Substitutions in a minibinder against a GAD-like domain protein

The starting design is a helical minibinder of 90 residues that rests its third, fourth and fifth helices against a GAD-like domain protein.

Target: MVEIADFVPHAPVPREIVDEYRGRVPDELIEVWETYGYGTFGEGFLRIIDPNLYEAEVGDCIGKTQGDGIAIPVMTTGLGDLITWEPSVGVIGILYREMRTVGLGSMDAFLTLTYLDGAEHLSDTLNWDIFPEAVAAHGELPYDQSFIFVPLLSMGGEAKVENLHKRDTIASIQVAVDLQGIIGH

Starting design: MDLAEKFKELLKKVLKSFDGFDEKNYDRYVELFKKAYKNNPKADFDDFNKEAAEEYRKVDDKEYKKFLRKVLITNYDAFKKFFEEYVQNQ

This is the structural model for those sequences.
Amino acid sequence: MVEIADFVPHAPVPREIVDEYRGRVPDELIEVWETYGYGTFGEGFLRIIDPNLYEAEVGDCIGKTQGDGIAIPVMTTGLGDLITWEPSVGVIGILYREMRTVGLGSMDAFLTLTYLDGAEHLSDTLNWDIFPEAVAAHGELPYDQSFIFVPLLSMGGEAKVENLHKRDTIASIQVAVDLQGIIGH
Amino acid sequence: MDLAEKFKELLKKVLKSFDGFDEKNYDRYVELFKKAYKNNPKADFDDFNKEAAEEYRKVDDKEYKKFLRKVLITNYDAFKKFFEEYVQNQ
Repeated sequence: MVEIADFVPHAPVPREIVDEYRGRVPDELIEVWETYGYGTFGEGFLRIIDPNLYEAEVGDCIGKTQGDGIAIPVMTTGLGDLITWEPSVGVIGILYREMRTVGLGSMDAFLTLTYLDGAEHLSDTLNWDIFPEAVAAHGELPYDQSFIFVPLLSMGGEAKVENLHKRDTIASIQVAVDLQGIIGH
Repeated sequence: MDLAEKFKELLKKVLKSFDGFDEKNYDRYVELFKKAYKNNPKADFDDFNKEAAEEYRKVDDKEYKKFLRKVLITNYDAFKKFFEEYVQNQ
């Protein structure tokens, strides 16, 4: 059974989405959708999102996949990262702010370690440390927003809390790709 | 040598390349694999990975948890490819 300690619901996942993605995403994510829905967890950092919306809006921003060309957007972070499921290689974080990707293991391992290890796991994998500082300085994020460096780090911005601003997550991903190009080789 | 011993030797070579390897952690991980395979001889990598994540939940040995984290997260794709190449294709 998948456990999420601090889930804040946003909306239920429609049956047609669950039915469309059964067999295409891990059973653990289906369980999250049926038990919890779309929403926020990980102290506001992680978001369970609509894969159809994100495919339509930012599918062109994903770039090269790590495996056989399939990447399904499944989560975002409060720092503007996109998290995809790639059946051949697992959960992948796309960190536009750092112009890199990171492997996050299976869906079961990612959710388990997030539940058990929390901040330590997120810090080790998603460079989480500035996020709680941003919340303390700027307040909590709405579900659809992220803290974004202005200017972008790739364009000379400094990685400081003072440079983080609340922005629409989808728009920030699109802007990052427009300015930086698609991540991956 | 039989398949189980060949698998054990190959797995040990792969695991020795990881930072934080030691013989105790190798032996514990091999026993975890044998248990999972005995319980489900048709297990794919995702089935085995669930057993490793459950082991992570149960243990409190910091060095073994550090080793399991590398299997589950850091080196996941390498272990998946190793399992598929050397276990499922046998």

On binder helix 3, N49 hydrogen-bonds to target S106, while K50 and R57 form salt bridges with target E28 and E3, respectively. Binder Y56 lies against target L113, L116 and D117, hydrogen-bonding to the last. On helix 4, R69 touches target L113 and pairs with D117, L72 meets target A109, and I73 sits among target L104, A109, L113 and H121. On helix 5, Y76 covers target V89, G105 and S106, and K80 leans on target S88.

All structures and binding effects here are computed, not measured at the bench. Each mutant is built from, and compared with, the best design so far, called the incumbent.

1. What does K80→Q do on helix 5? Predicted affinity falls. The lysine rests on target S88, and with neutral glutamine the binder cannot be placed reliably. Charge or reach may matter, but there are no trustworthy new contacts to say which.

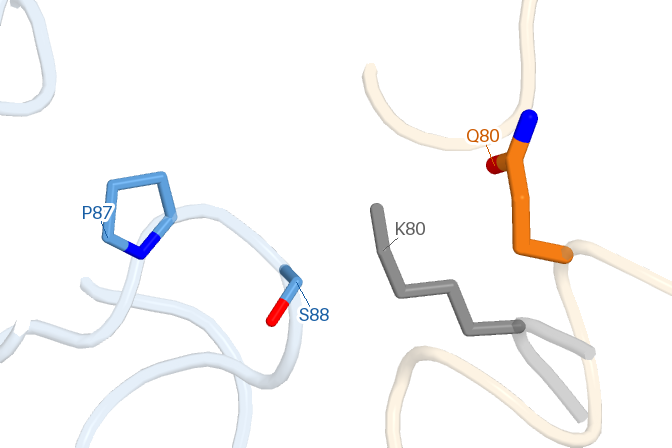
K80→Q near target P87 and S88, with the old side chain gray, the new one orange and target residues blue. Only one of the repeated predictions is pictured each time, with dashes for its possible hydrogen bonds; the text goes by what most predictions agree on, which may be fewer bonds.

2. How does N49→Y fare on helix 3? It is predicted to bind more weakly. Asparagine hydrogen-bonds to target S106, whereas the mutant has no dependable binding arrangement. Perhaps the ring is too bulky beside that loop.

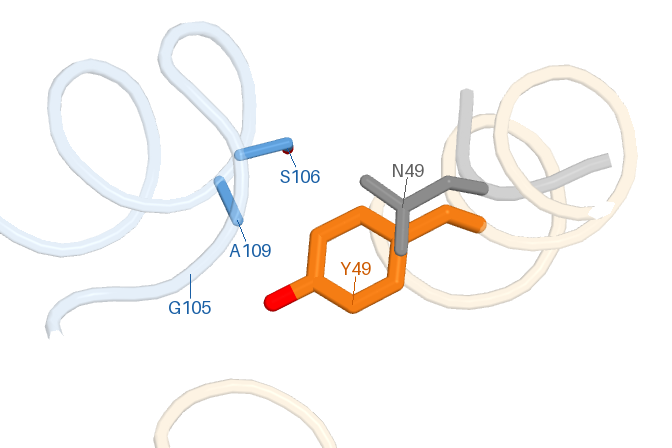
N49→Y beside target G105, S106 and A109.

3. What follows from Y76→Q? Computed binding goes down, and the pose becomes uncertain. Tyrosine spreads across target V89, G105 and S106, a surface that a slim polar side chain probably covers poorly.

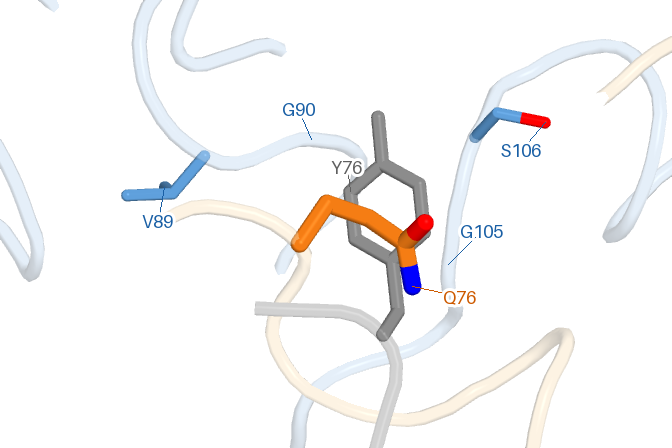
Y76→Q with target V89, G90, G105 and S106.

4. And Y76→V, a hydrophobic choice at the same position? The predicted effect is again negative, with no reliable placement. Valine is short and branched, which suggests that spanning the tyrosine's patch takes size as well as hydrophobicity.

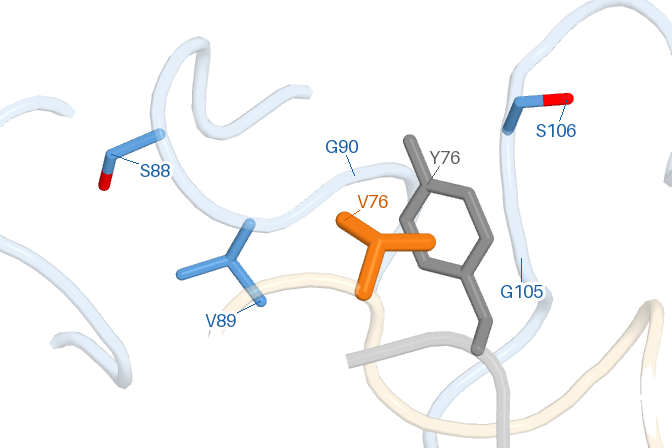
Y76→V with target S88, V89, G90, G105 and S106.

5. What happens when K80→E reverses a charge? It is expected to hurt. The lysine's contact with target S88 gives way to a complex too uncertain to interpret. A preference for positive charge would fit both this result and the glutamine's.

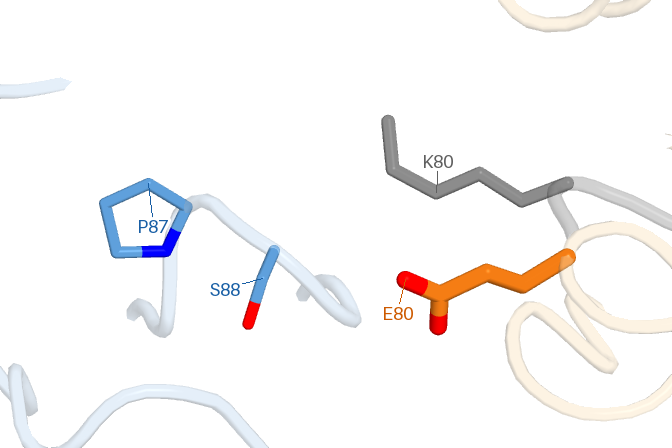
K80→E near target P87 and S88, with the mutant laid onto the earlier design's pose.

6. What if the charge is kept, as in K50→R? Predicted affinity rises. Arginine preserves the salt bridge to target E28 and also lies against target D108, so its broad charged tip plausibly suits this acidic patch. This mutant becomes the incumbent.

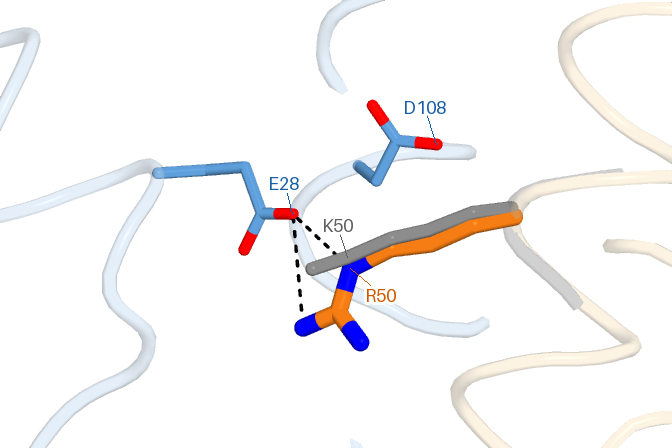
K50→R with target E28 and D108.

7. How does a ring do there, in R50→Y? Computed binding drops steeply. Arginine engages target E28 and D108, while the mutant finds no convincing pose. Tyrosine cannot form a salt bridge, so bulk seems a poor replacement for charge.

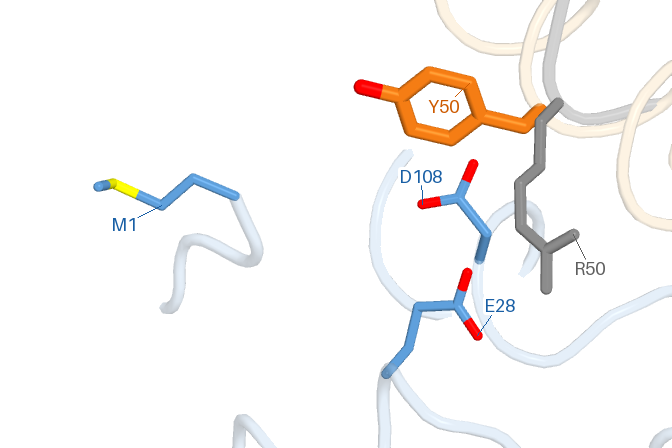
R50→Y near target M1, E28 and D108.

8. What comes of the pair I73→M/Y76→L? It is predicted to bind more weakly. Methionine keeps target H121 and adds T125 and a backbone hydrogen bond to G105, but gives up isoleucine's packing on L104, A109 and L113. Leucine retains target V89, G90 and S106 and bonds backbone to backbone with V89, but loses G105. Elsewhere, binder R69 gains a salt bridge to target E120, and K80 trades target S88 for a hydrogen bond to the P87 backbone. The new bonds apparently do not repay the lost packing, though neither substitution can be singled out.

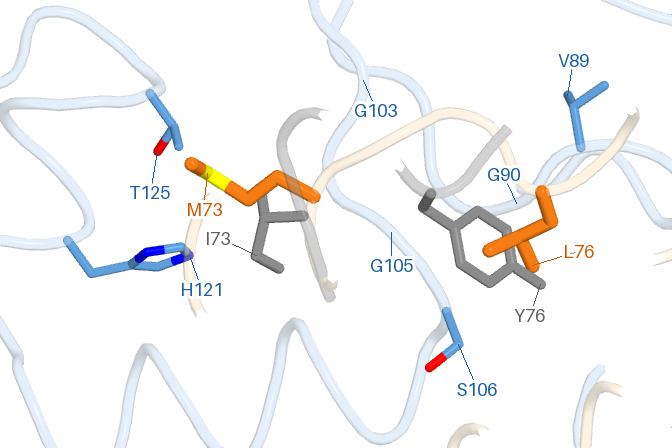
I73→M/Y76→L among target V89, G90, G103, G105, S106, H121 and T125.

9. Suppose two leucines go in, as Y56→L/R69→L? The predicted effect is strongly negative, and no reliable pose emerges. Both original residues touch target L113, and the tyrosine also meets L116 and hydrogen-bonds to D117. Leucines may lack the reach and polar ends for this partly acidic surface, but their separate effects are unknown.

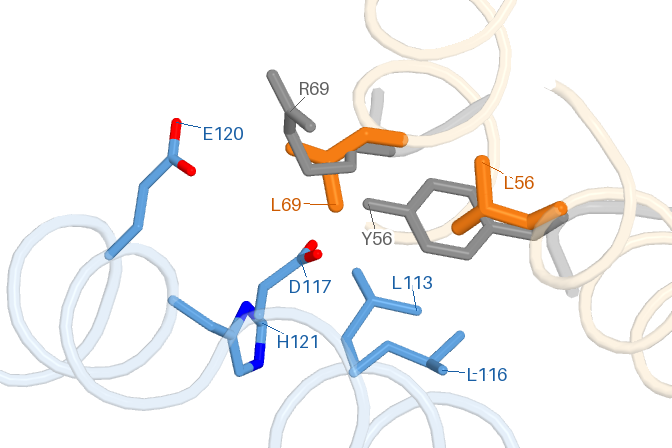
Y56→L/R69→L laid onto the earlier design's pose, with target L113, L116, D117, E120 and H121.

10. What does Y76→Q do now that the binder carries R50? Predicted affinity falls sharply. The ring's contacts with target V89, G90, G105 and S106 give way to an uncertain placement. The arginine evidently cannot make up for the missing tyrosine.

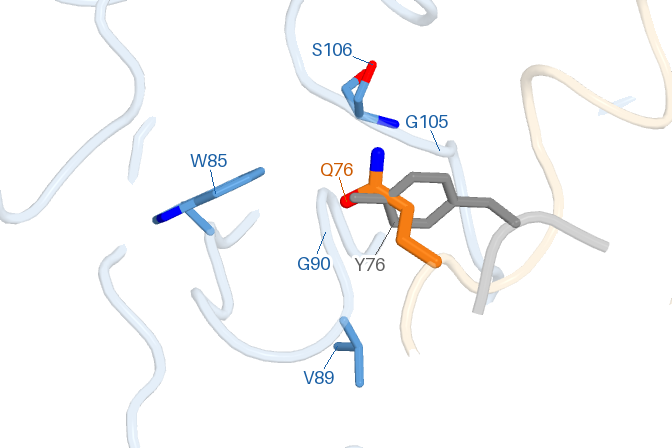
Y76→Q near target W85, V89, G90, G105 and S106.

11. Where does Y29→V/D77→S lead? Computed binding goes up greatly, and both substitutions are carried forward. Binder position 29, on helix 2, has no lasting target contact before or after, and position 77 touches target V89 either way. Other binder residues shift: N49 gains packing on target S106, L72 on target L113, and I73 on target G105 while leaving A109, L113 and H121. These contacts do not readily explain so large a gain. Shedding a negative charge or adjusting the helical bundle could contribute, but neither substitution is tested alone.

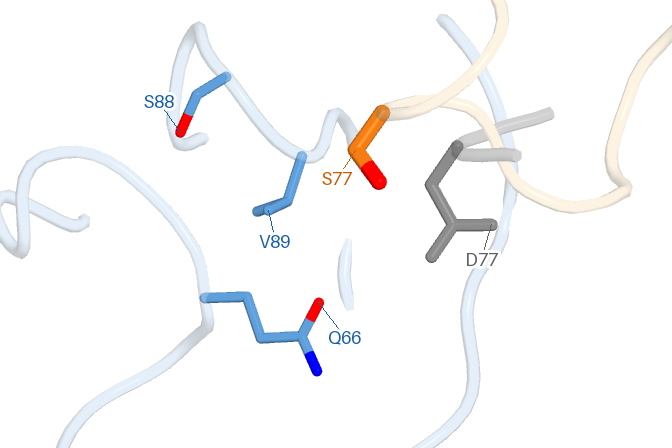
D77→S with target Q66, S88 and V89.

12. What about an aromatic side chain, through K80→F? It is expected to hurt badly. In the incumbent, lysine hydrogen-bonds to the backbone of target P87, which a phenyl ring cannot do, and phenylalanine finds no stable contact. Binder I73 also loses target G105, although R57 gains a salt bridge to target D108. Lysine's long, charged donor seems the best match tried for this loop.

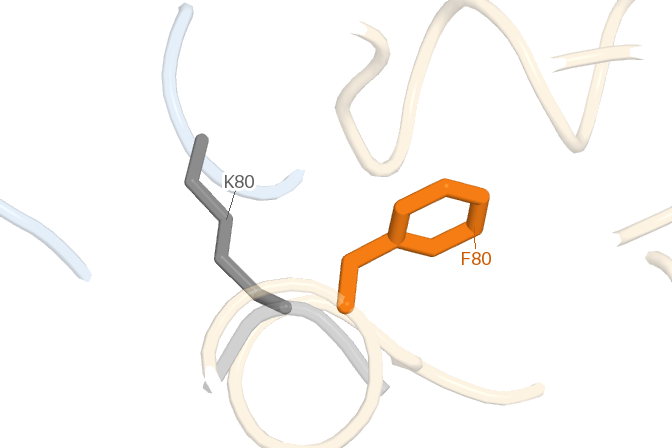
K80→F, with the old binder laid onto the new pose and no target residue close enough to draw.

13. How does N49→D/I73→T compare? It is predicted to bind far more weakly. Aspartate keeps the hydrogen bond to target S106 but brings a like charge near target D108. Threonine only grazes target L104 and G105, where isoleucine packs. Repulsion, lost packing or both could be responsible.

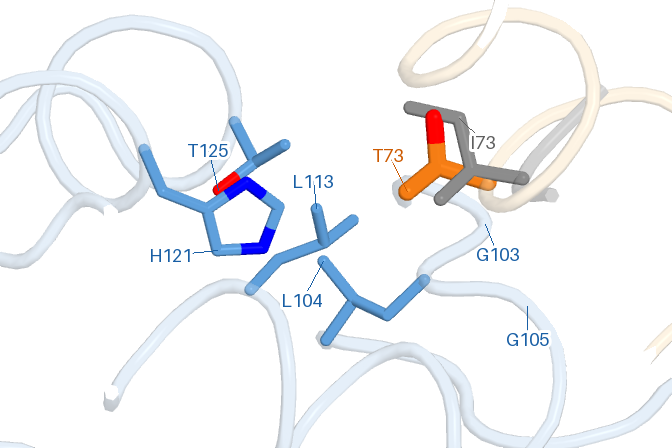
I73→T among target G103, L104, G105, L113, H121 and T125.

14. What happens on returning to lysine with R50→K? Computed binding goes down. The salt bridge to target E28 survives, but the contact with D108 disappears. Binder I73 also loses target G105, while K80 gains packing on target P87 and S88. The result supports the idea that arginine offers something beyond charge.

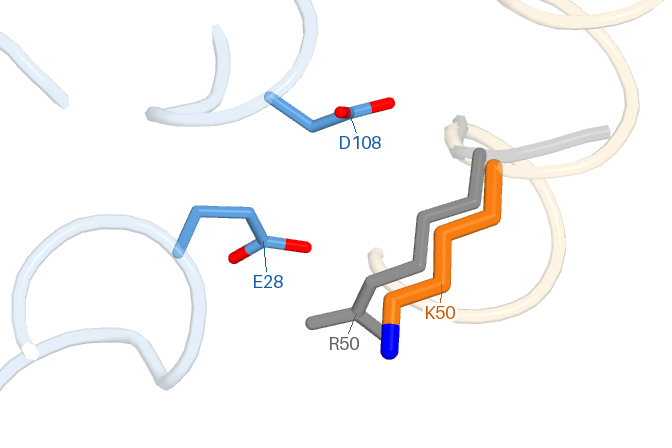
R50→K with target E28 and D108.

15. What does I73→Q do by itself? Predicted affinity falls a long way. Glutamine leaves target L104 and G105 to touch L113 and hydrogen-bond to D124. Binder N49 loses its bond to target S106, and K80 adds packing on target P87 and S88. A new polar bond appears to be poor compensation for nonpolar contact with the target's strand.

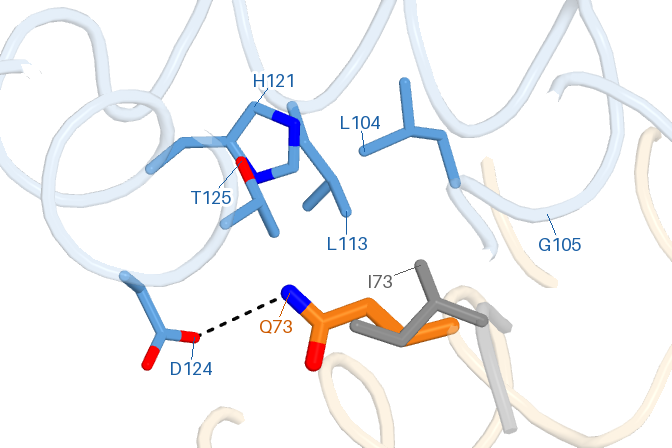
I73→Q with target L104, G105, L113, H121, D124 and T125.

16. What is the effect of A53→L on helix 3? The mutant is predicted to bind much more tightly and becomes the incumbent. Alanine scarcely reaches target D108 and T112, whereas leucine nestles against D108, A109, T112 and L113. Binder K65 gains a salt bridge to target D117, and R69 gains packing on target E120. Filling the space along the target's helix seems to outweigh what is lost, namely binder N49's contacts with target S106 and R50's salt bridge to target E28.

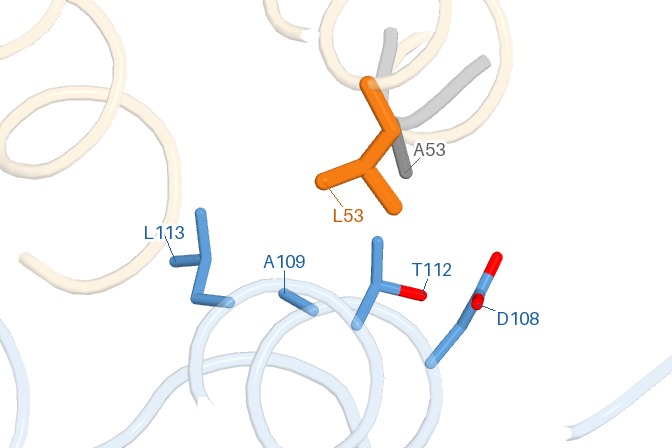
A53→L against target D108, A109, T112 and L113.

17. And what of R57→L/I73→N? The predicted effect is strongly negative. Position 57 touches target L116 with either side chain, but asparagine merely brushes target L104 and G105, where isoleucine sits snugly. Binder L53 and R69 lose target L113, and K65 loses its salt bridge to target D117. In return, R69 pairs with that aspartate and N49 regains its bond to target S106. The other polar substitutions at position 73 make asparagine the likelier cause, though this pair cannot prove it.

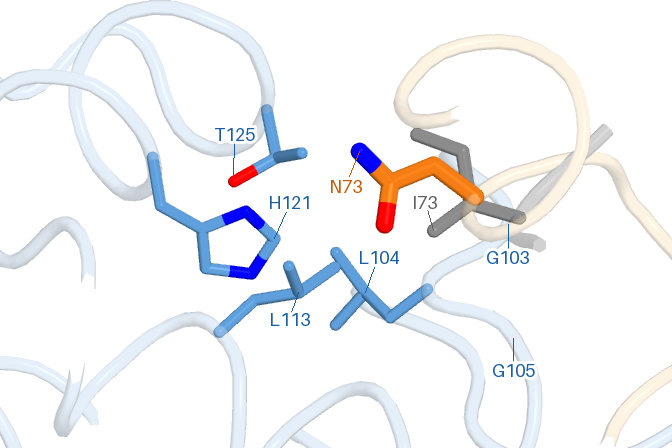
I73→N among target G103, L104, G105, L113, H121 and T125.

The best design overall carries Y29→V/K50→R/A53→L/D77→S. It is predicted to bind far more tightly than the start, and its interface is modelled with confidence.

Final design: MDLAEKFKELLKKVLKSFDGFDEKNYDRVVELFKKAYKNNPKADFDDFNREALEEYRKVDDKEYKKFLRKVLITNYSAFKKFFEEYVQNQ

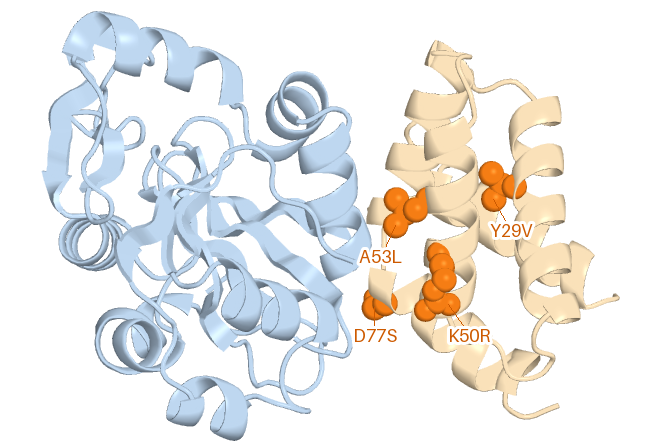
The whole final complex, with the target pale blue, the binder pale orange and side chains that differ from the start as orange spheres.

So what does this target want from a binder? The predictions favor a well-filled nonpolar center: leucine at binder position 53 against the target helix from D108 to L113, L72 beside it, isoleucine at 73 on target L104 and G105, and a broad tyrosine ring at 76 over target V89, G90, G105 and S106.

Around that center, they favor long side chains with polar or positive ends. Binder Y56 and K65 engage target D117, R69 pairs with target E120 and D124, and K80 reaches the backbone of target P87. Arginine is preferred at binder position 50, although its salt bridge is absent once L53 arrives, and binder V29 and S77 are supported only as a pair.

The predictions argue against polar residues at binder position 73, smaller side chains at 76, tyrosine at 49 or 50, replacing K80, and putting leucines at 56 and 69 together. Negative charge near target D108 is also suspect. In these models, an added hydrogen bond does not appear to make up for lost packing.